# A minibinder against a RelE/ParE family toxin

The target is a Bacteroidota toxin of the RelE/ParE family, from a type II toxin-antitoxin system, and the sequence used may be one domain of it.

Target sequence: MRVNWSKAALSQLEKALDFISGQGFIDYAIEVEDGIVSRIENLPENYNIYPIDKYKNGNDGSFRAFEFNEYRVSYRIKKSEIKILRIRHTSRKPLNY

The site is mostly helical and is approached by a 73-residue minibinder.

Starting binder: ELSLASLFTEEAVEELARLYRENGRRALVAYARRAKEAGLSREEVRKKLRRGLIYGVSYRDVRRAWEEVFSEQ

Computed backbone of the complex, before any changes:
């Protein structure tokens, strides 16, 4: 089982990291990147340890999410891959999808 | 193998991922060194390497290649 990044999710990560580093917090931006991406890369071995995503409409149990340092990462468990769907700051109004 | 102008294109990231599948982290290190020599900042180089995640480049190797190139200062 492998990780598959959507373009949307990577773009959202890039925007988050650019915002943090633009505030002058370069070390914190690296910490957020490392924490988020390391947890994503561990998902193939531990995909069911995070809760079902309450913001996914019609969730059949395959859509899950975790939060790290005020960012929420949403993903989908498929037969041969973990699809990374979106990464959003938790202070933003949640959007169902 | 990549020209200076091609270092900044999406095609360059796809080619880097292909070279990574053949040569492992060494392909990332070589790219990062060329980008640094071309004048990209350490943050810009990290961003370029990170774009490889879409094409199956492992984050561990991105981080280690970036650290190798920028810890040699």
């Amino acid at each position: 089982m492998r990780v598959n990044w959507s373009k949307a999710a990577l773009s959202q990560l890039e925007k988050a990291l650019d915002f943090i580093s633009g505030q002058g917090f370069i070390d914190y931006a690296i910490e957020v990147e490392d924490g988020i991406v390391s947890r994503i890369e561990n998902l193939p071995e531990n995909y069911n340890i995070y809760p079902i995503d309450k913001y996914k409409n019609g969730n059949d149990g395959s859509f899950r999410a975790f939060e790290f340092n005020e960012y929420r990462v949403s993903y989908r468990i498929k037969k041969s891959e973990i699809k990374i769907l979106r990464i959003r700051h938790t202070s933003r109004k949640p959007l169902n999808y | 193998e990549l020209s200076l102008a091609s270092l900044f294109t999406e095609e360059a990231v796809e080619e880097l991922a292909r070279l990574y599948r053949e040569n492992g982290r060494r392909a990332l290190v070589a790219y990062a060194r060329r980008a640094k020599e071309a004048g990209l900042s350490r943050e810009e180089v990290r961003k370029k390497l990170r774009r490889g995640l879409i094409y199956g480049v492992s984050y561990r190797d991105v981080r280690r290649a970036w650290e190798e190139v920028f810890s040699e200062q």

On the target, the nonpolar W5, L10, L17 and V37 lie among K7 and the acidic E14, D18, E33, D34 and E41. The binder's fourth helix presents R46, K47 and R50 to the acids and L53 and I54 to the region around W5, while its fifth helix supplies Y59.

All structures and outcomes here are a computational model's reading of the interface, and none comes from experiment. Each step makes replacements in the incumbent, the best design so far, and is compared with it.

## The face of the fourth helix

For K47R, R50Q and R51K, the predicted change in binding is a decrease. Binder R50 forms salt bridges with target E14 and E33, whereas neutral Q50 only grazes L10 and E33. R47 keeps the bridge to target D18 but stops packing on E14, and K51 remains marginal. The pose shifts, plausibly because charge pairing has weakened.

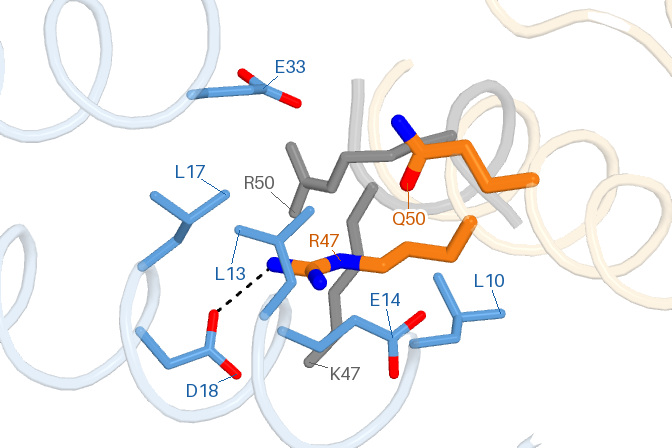
Binder replacements R50Q and K47R near target E14, D18 and E33, with old side chains gray, new ones orange and target residues blue. Dashes in these pictures mark polar contacts in a single prediction; the discussion ignores those that don't recur across predictions.

In the E43Q, I54L and R63K variant, the modelled hold on the target is stronger. L54 adds target W5 to the K7 and L10 contacts of isoleucine, and Q43 packs on target I26, which glutamate only brushed. K63 stays peripheral. Better packing may explain the gain, and all three replacements enter the incumbent.

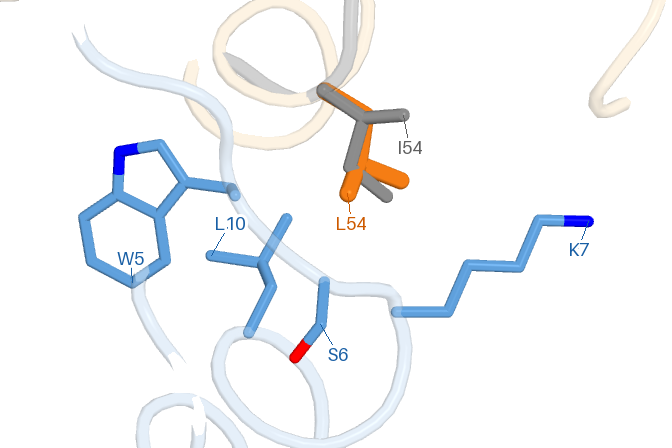
Binder I54L beside target W5, K7 and L10.

The pair L54R and Y59R counts as a heavy loser for predicted binding. Binder L54 had rested on target W5, K7 and L10, and Y59 on E33, D34, V37 and E41. With arginine at both positions, no reliable pose emerges, and the loss cannot yet be assigned to either.

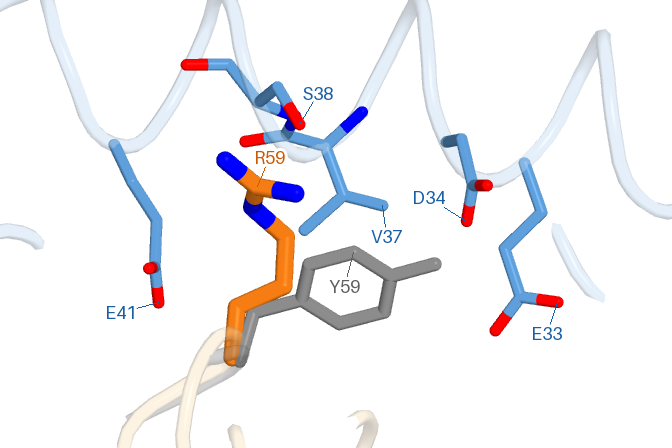
Binder Y59R near target E33, D34, V37 and E41, with the variant laid onto the earlier pose.

## The supporting helices

Against the incumbent, the variant with A12G, L16V and A35L is predicted to bind better. These residues, in the binder's second and third helices, make no steady target contact before or after, so the contacts do not explain the gain. All three are carried forward.

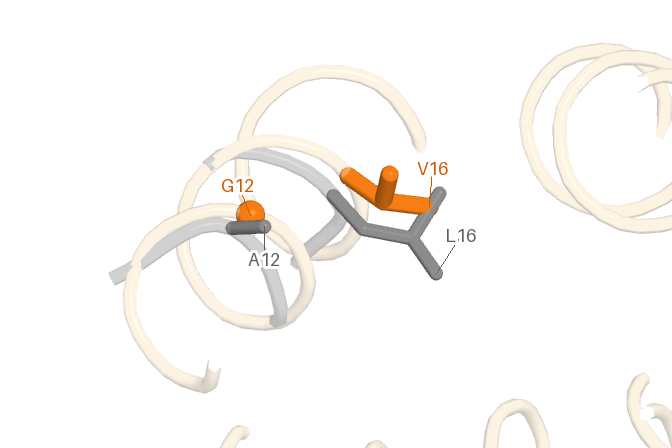
Binder A12G and L16V, with no target residue close enough to draw.

## The acidic patch and its neighbours

Given R46F, S58P and R60K, the variant is expected to fall far short of the incumbent. Binder R46 pairs with target E33 and D34, but uncharged F46 hardly reaches E33. Positions 58 and 60 stay at the fringe of target E41. The lost salt bridges are a likely cause, although proline may also constrain the binder's loop.

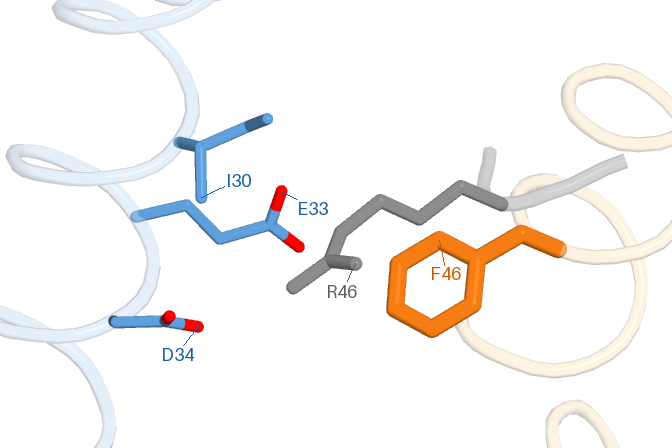
Binder R46F beside target I30, E33 and D34.

With L53I and Y59K, predicted binding drops sharply. Binder L53 had packed on target W5, and Y59 had combined packing with hydrogen bonds to D34 and E41. The variant has no dependable pose, suggesting that a positive charge may be no substitute for the ring, even among acids.

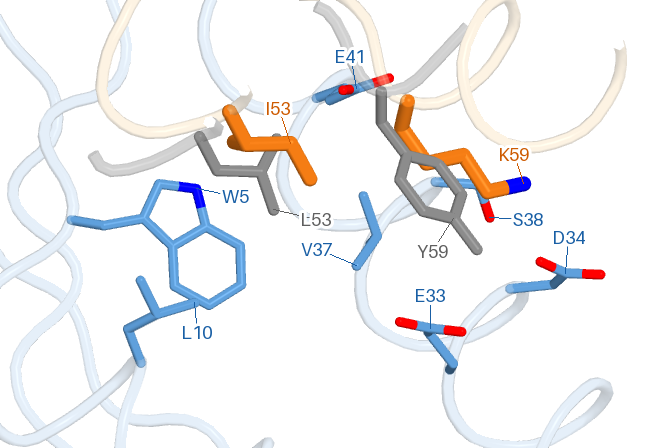
Binder Y59K and L53I near target W5, E33, D34 and V37.

In the R50L and L54S variant, the computed hold is weaker. L50 still packs on target E33 but gives up the salt bridge and the contact with L17. The small, polar S54 only skims target W5 and L10. Either loss could account for the result.

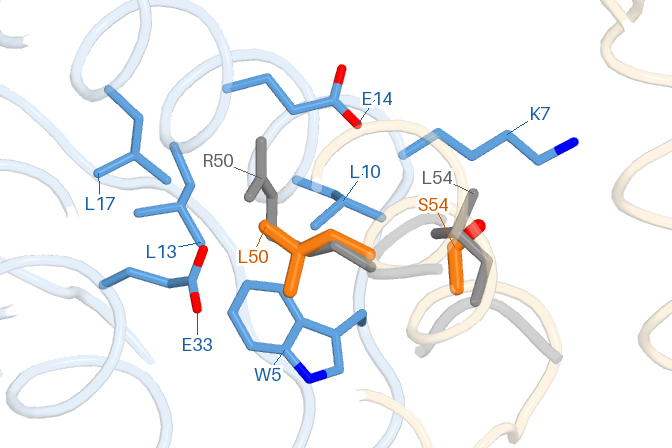
Binder R50L and L54S facing target W5, L10, L17 and E33.

Together, R46K, S58Y and K63Y are a predicted loser by a wide margin. K46 bridges to target E33 alone, where arginine's broader charged group also reached D34. Neither tyrosine finds a firm contact, and binder R50 stops packing on target L17 and E33. Charge alone may be insufficient at position 46.

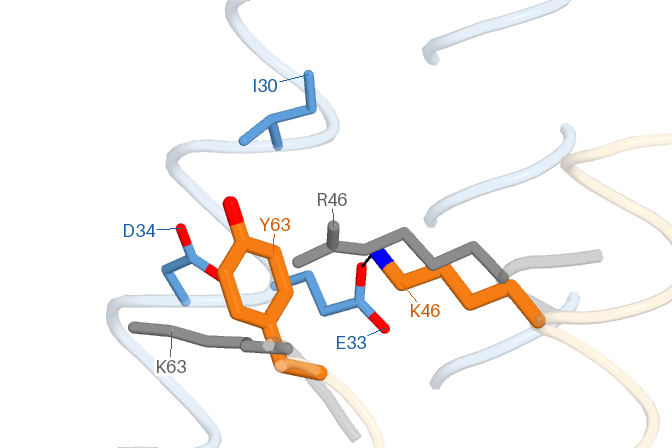
Binder R46K and K63Y near target I30, E33 and D34.

Relative to the incumbent, the R51L and Y59I variant is predicted to bind much worse. I59 retains target V37 and E41 but loses E33 and D34, having neither tyrosine's reach nor its hydroxyl. L51 gives up arginine's salt bridge to target E14 and scarcely meets L10.

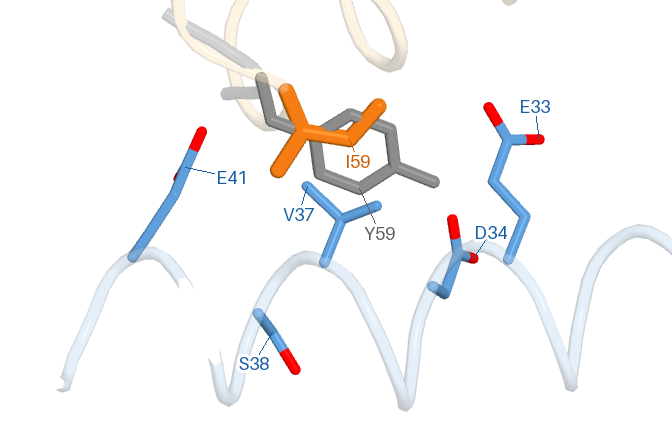
Binder Y59I against target E33, D34, V37 and E41.

With R46E and R50W, the design is expected to trail the incumbent badly. E46, now charged like its former target partners E33 and D34, makes no steady contact. Bulky W50 leaves target L17 and E33 for L10, L13 and E14. The pose shifts, and binder K47 loses its bridge to target D18.

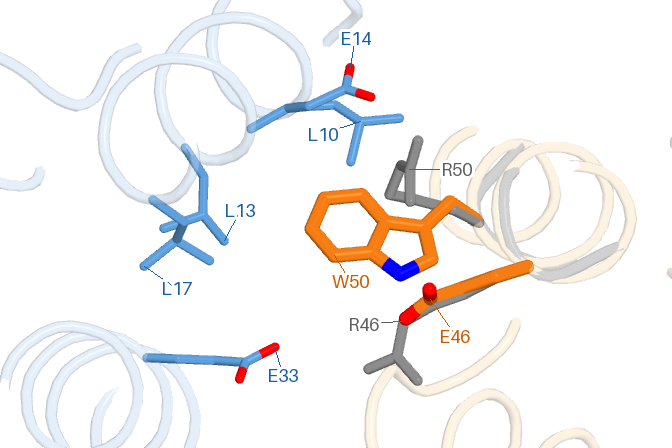
Binder R50W and R46E near target L10, L13, E14 and E33, with the old binder laid onto the new pose.

For R50H and Y59R, the computed effect on binding is a large decrease. Both original residues had packed on target E33, and R50 also paired with its charge. No trustworthy pose remains, as in the earlier variants with a basic residue at binder position 59.

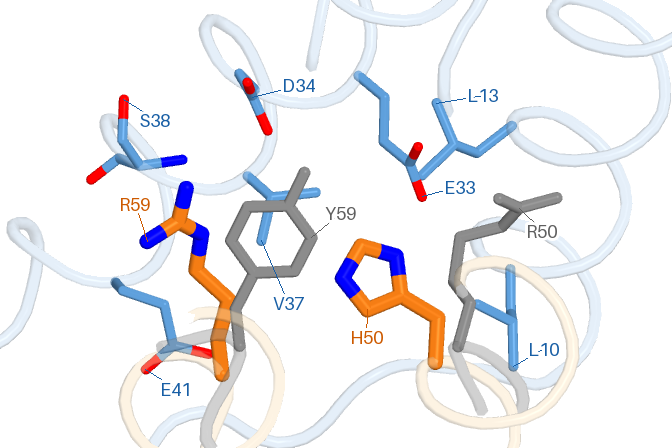
Binder Y59R and R50H near target L10, E33, D34 and V37.

## Around the tryptophan and the fifth helix

In the A32V, R51L and L54R variant, the modelled hold is essentially unchanged. R54 packs on target K7 and L10, presumably through its aliphatic stem, and hydrogen-bonds to the W5 backbone. L51 loses the bridge to target E14, which binder R50 takes up, and V32 is off the interface. The incumbent stays. Since L54R and R51L are tolerated here, their earlier failures probably owe more to the loss of Y59.

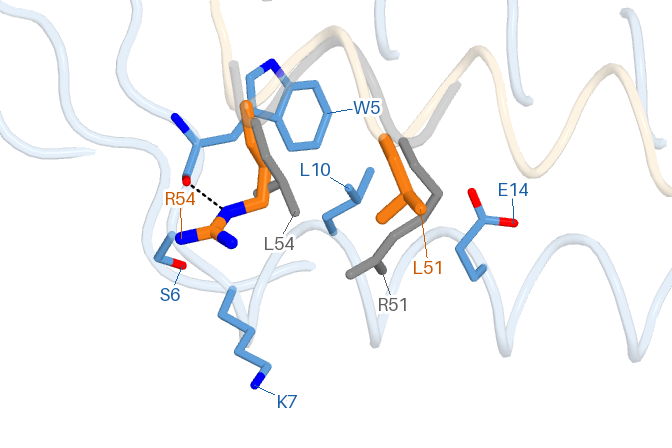
Binder L54R and R51L beside target W5, K7, L10 and E14.

The pair K48Q and V62I is a winner for predicted binding. Neither position contacts the target steadily, before or after, so the effect is presumably indirect. Binder L53 gains packing on target V37, and K47 and R50 engage E14 as R51 lets go of its salt bridge. Both replacements join the incumbent.

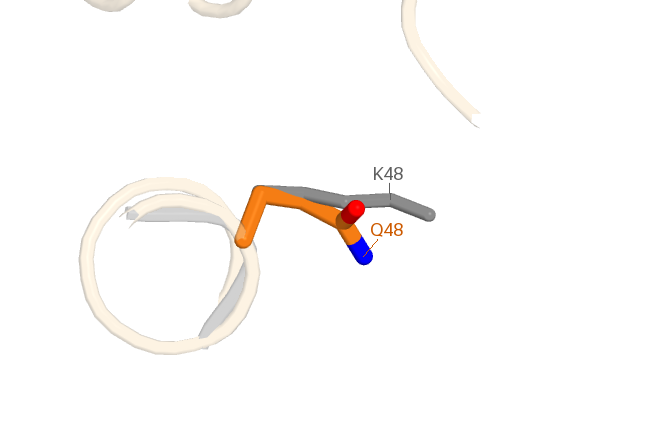
Binder K48Q, with no target residue near enough to draw.

Compared with this incumbent, the R46M, S58I and Y59F variant is predicted to bind worse. M46 loses the bridges to target E33 and D34, and I58 stays marginal. F59 keeps packing on target E33 and V37 but, lacking a hydroxyl, cannot hydrogen-bond to E33 or D34. The decline is milder than with the other replacements of Y59, hinting that the ring itself matters.

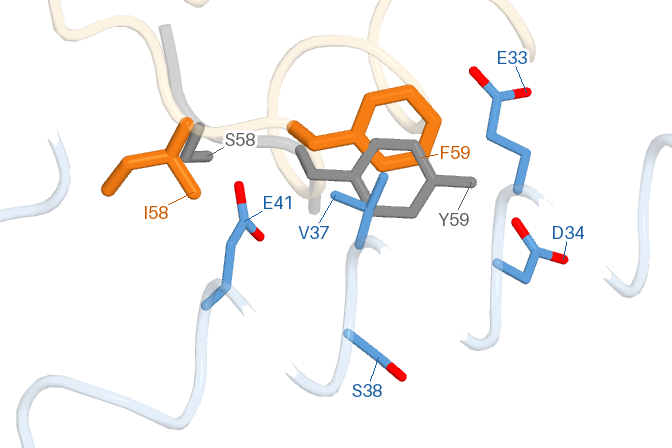
Binder Y59F and S58I near target E33, D34, V37 and E41.

Given L53I and K63I, the variant is expected to fall well below the incumbent. I53 keeps target W5 but loses V37, perhaps because branching near the backbone alters its reach. I63 drops lysine's faint contact with target D34, and binder R50 comes off L17. These modest changes only partly explain so large a decline.

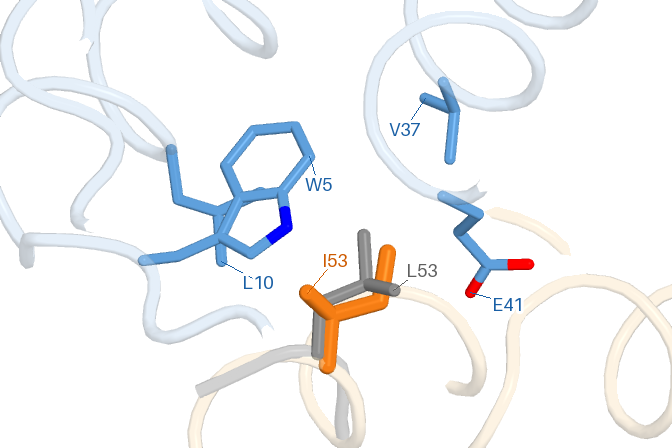
Binder L53I near target W5, L10 and V37.

For L54E and S58D, predicted binding decreases. E54 forms a salt bridge with target K7 but abandons leucine's packing on W5 and L10. D58 brings a like charge close to target E41, and binder Y59 loses its backbone hydrogen bond there. The new bridge apparently does not repay these costs.

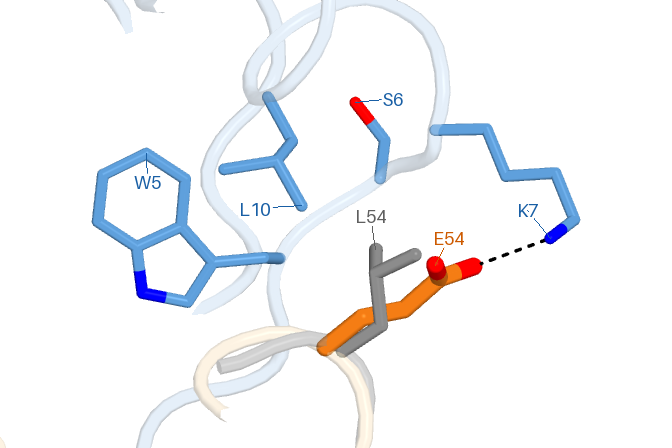
Binder L54E beside target W5, K7 and L10.

In the R50H, L53F and S58E variant, the computed hold is far weaker. H50 packs on and hydrogen-bonds to target E33, but lacks arginine's salt bridges and its contact with L17. F53 meets target W5 and V37 as leucine did, and E58 just brushes E41. Position 50 shows the clearest loss, though it is not tested alone.

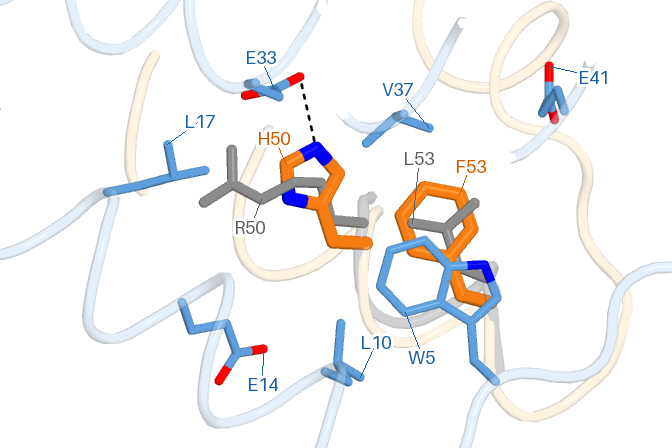
Binder R50H and L53F facing target W5, E14, L17, E33 and V37.

The combination of L53I and Y59R is a heavy loser for predicted binding. It alters both binder residues that pack on target V37 and removes the tyrosine's hydrogen bonds to E33 and D34. The variant cannot be placed with confidence, so its contacts are unknown.

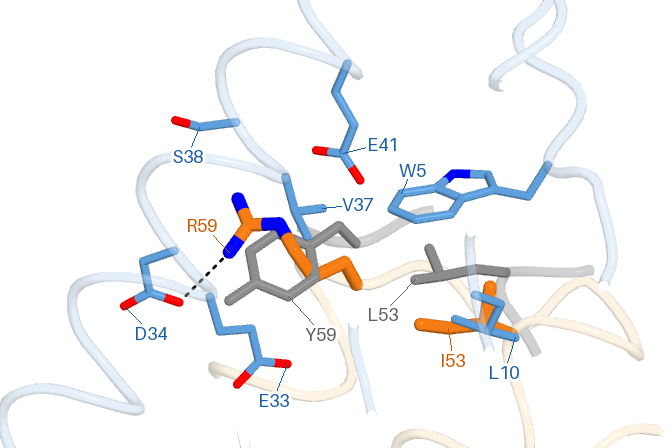
Binder Y59R and L53I near target W5, D34, V37 and E41.

## The interface as a whole

The best design carries A12G, L16V, A35L, E43Q, K48Q, I54L, V62I and R63K. It is predicted to bind far better than the start, with a confidently modelled interface.

Final binder: ELSLASLFTEEGVEEVARLYRENGRRALVAYARRLKEAGLSRQEVRKQLRRGLLYGVSYRDIKRAWEEVFSEQ

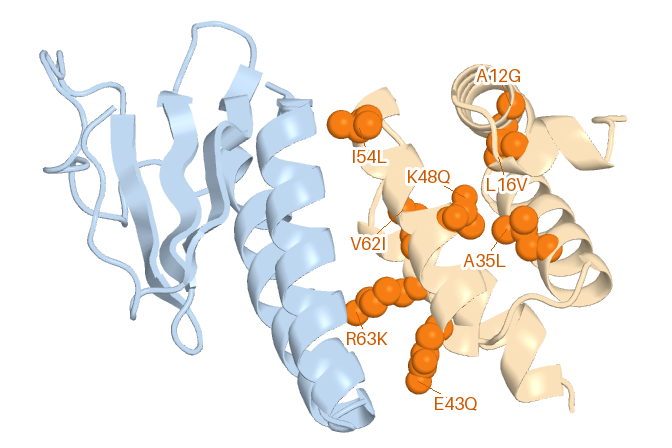
The final complex, with the target pale blue, the binder pale orange and side chains that differ from the start as orange spheres.

Because replacements come in groups, preferences at single positions remain inferences. The predictions favor arginine at binder positions 46 and 50, pairing with target E33, D34 and E14, and lysine at 47, facing D18. They favor tyrosine at 59, whose ring packs on target V37 and whose hydroxyl can bond to the neighbouring acids. Leucine suits position 53, against target W5 and V37, and position 54, against W5, K7 and L10, although arginine is tolerated at 54. Glutamine at 43 adds packing on target I26.

The predictions argue against giving up either arginine at 46 or 50, and against basic or aliphatic residues at 59. Isoleucine at 53, serine or glutamate at 54, and acids at 58 beside target E41 also appear only in poorer variants. Gains come from keeping the central contacts while making modest changes around and behind them.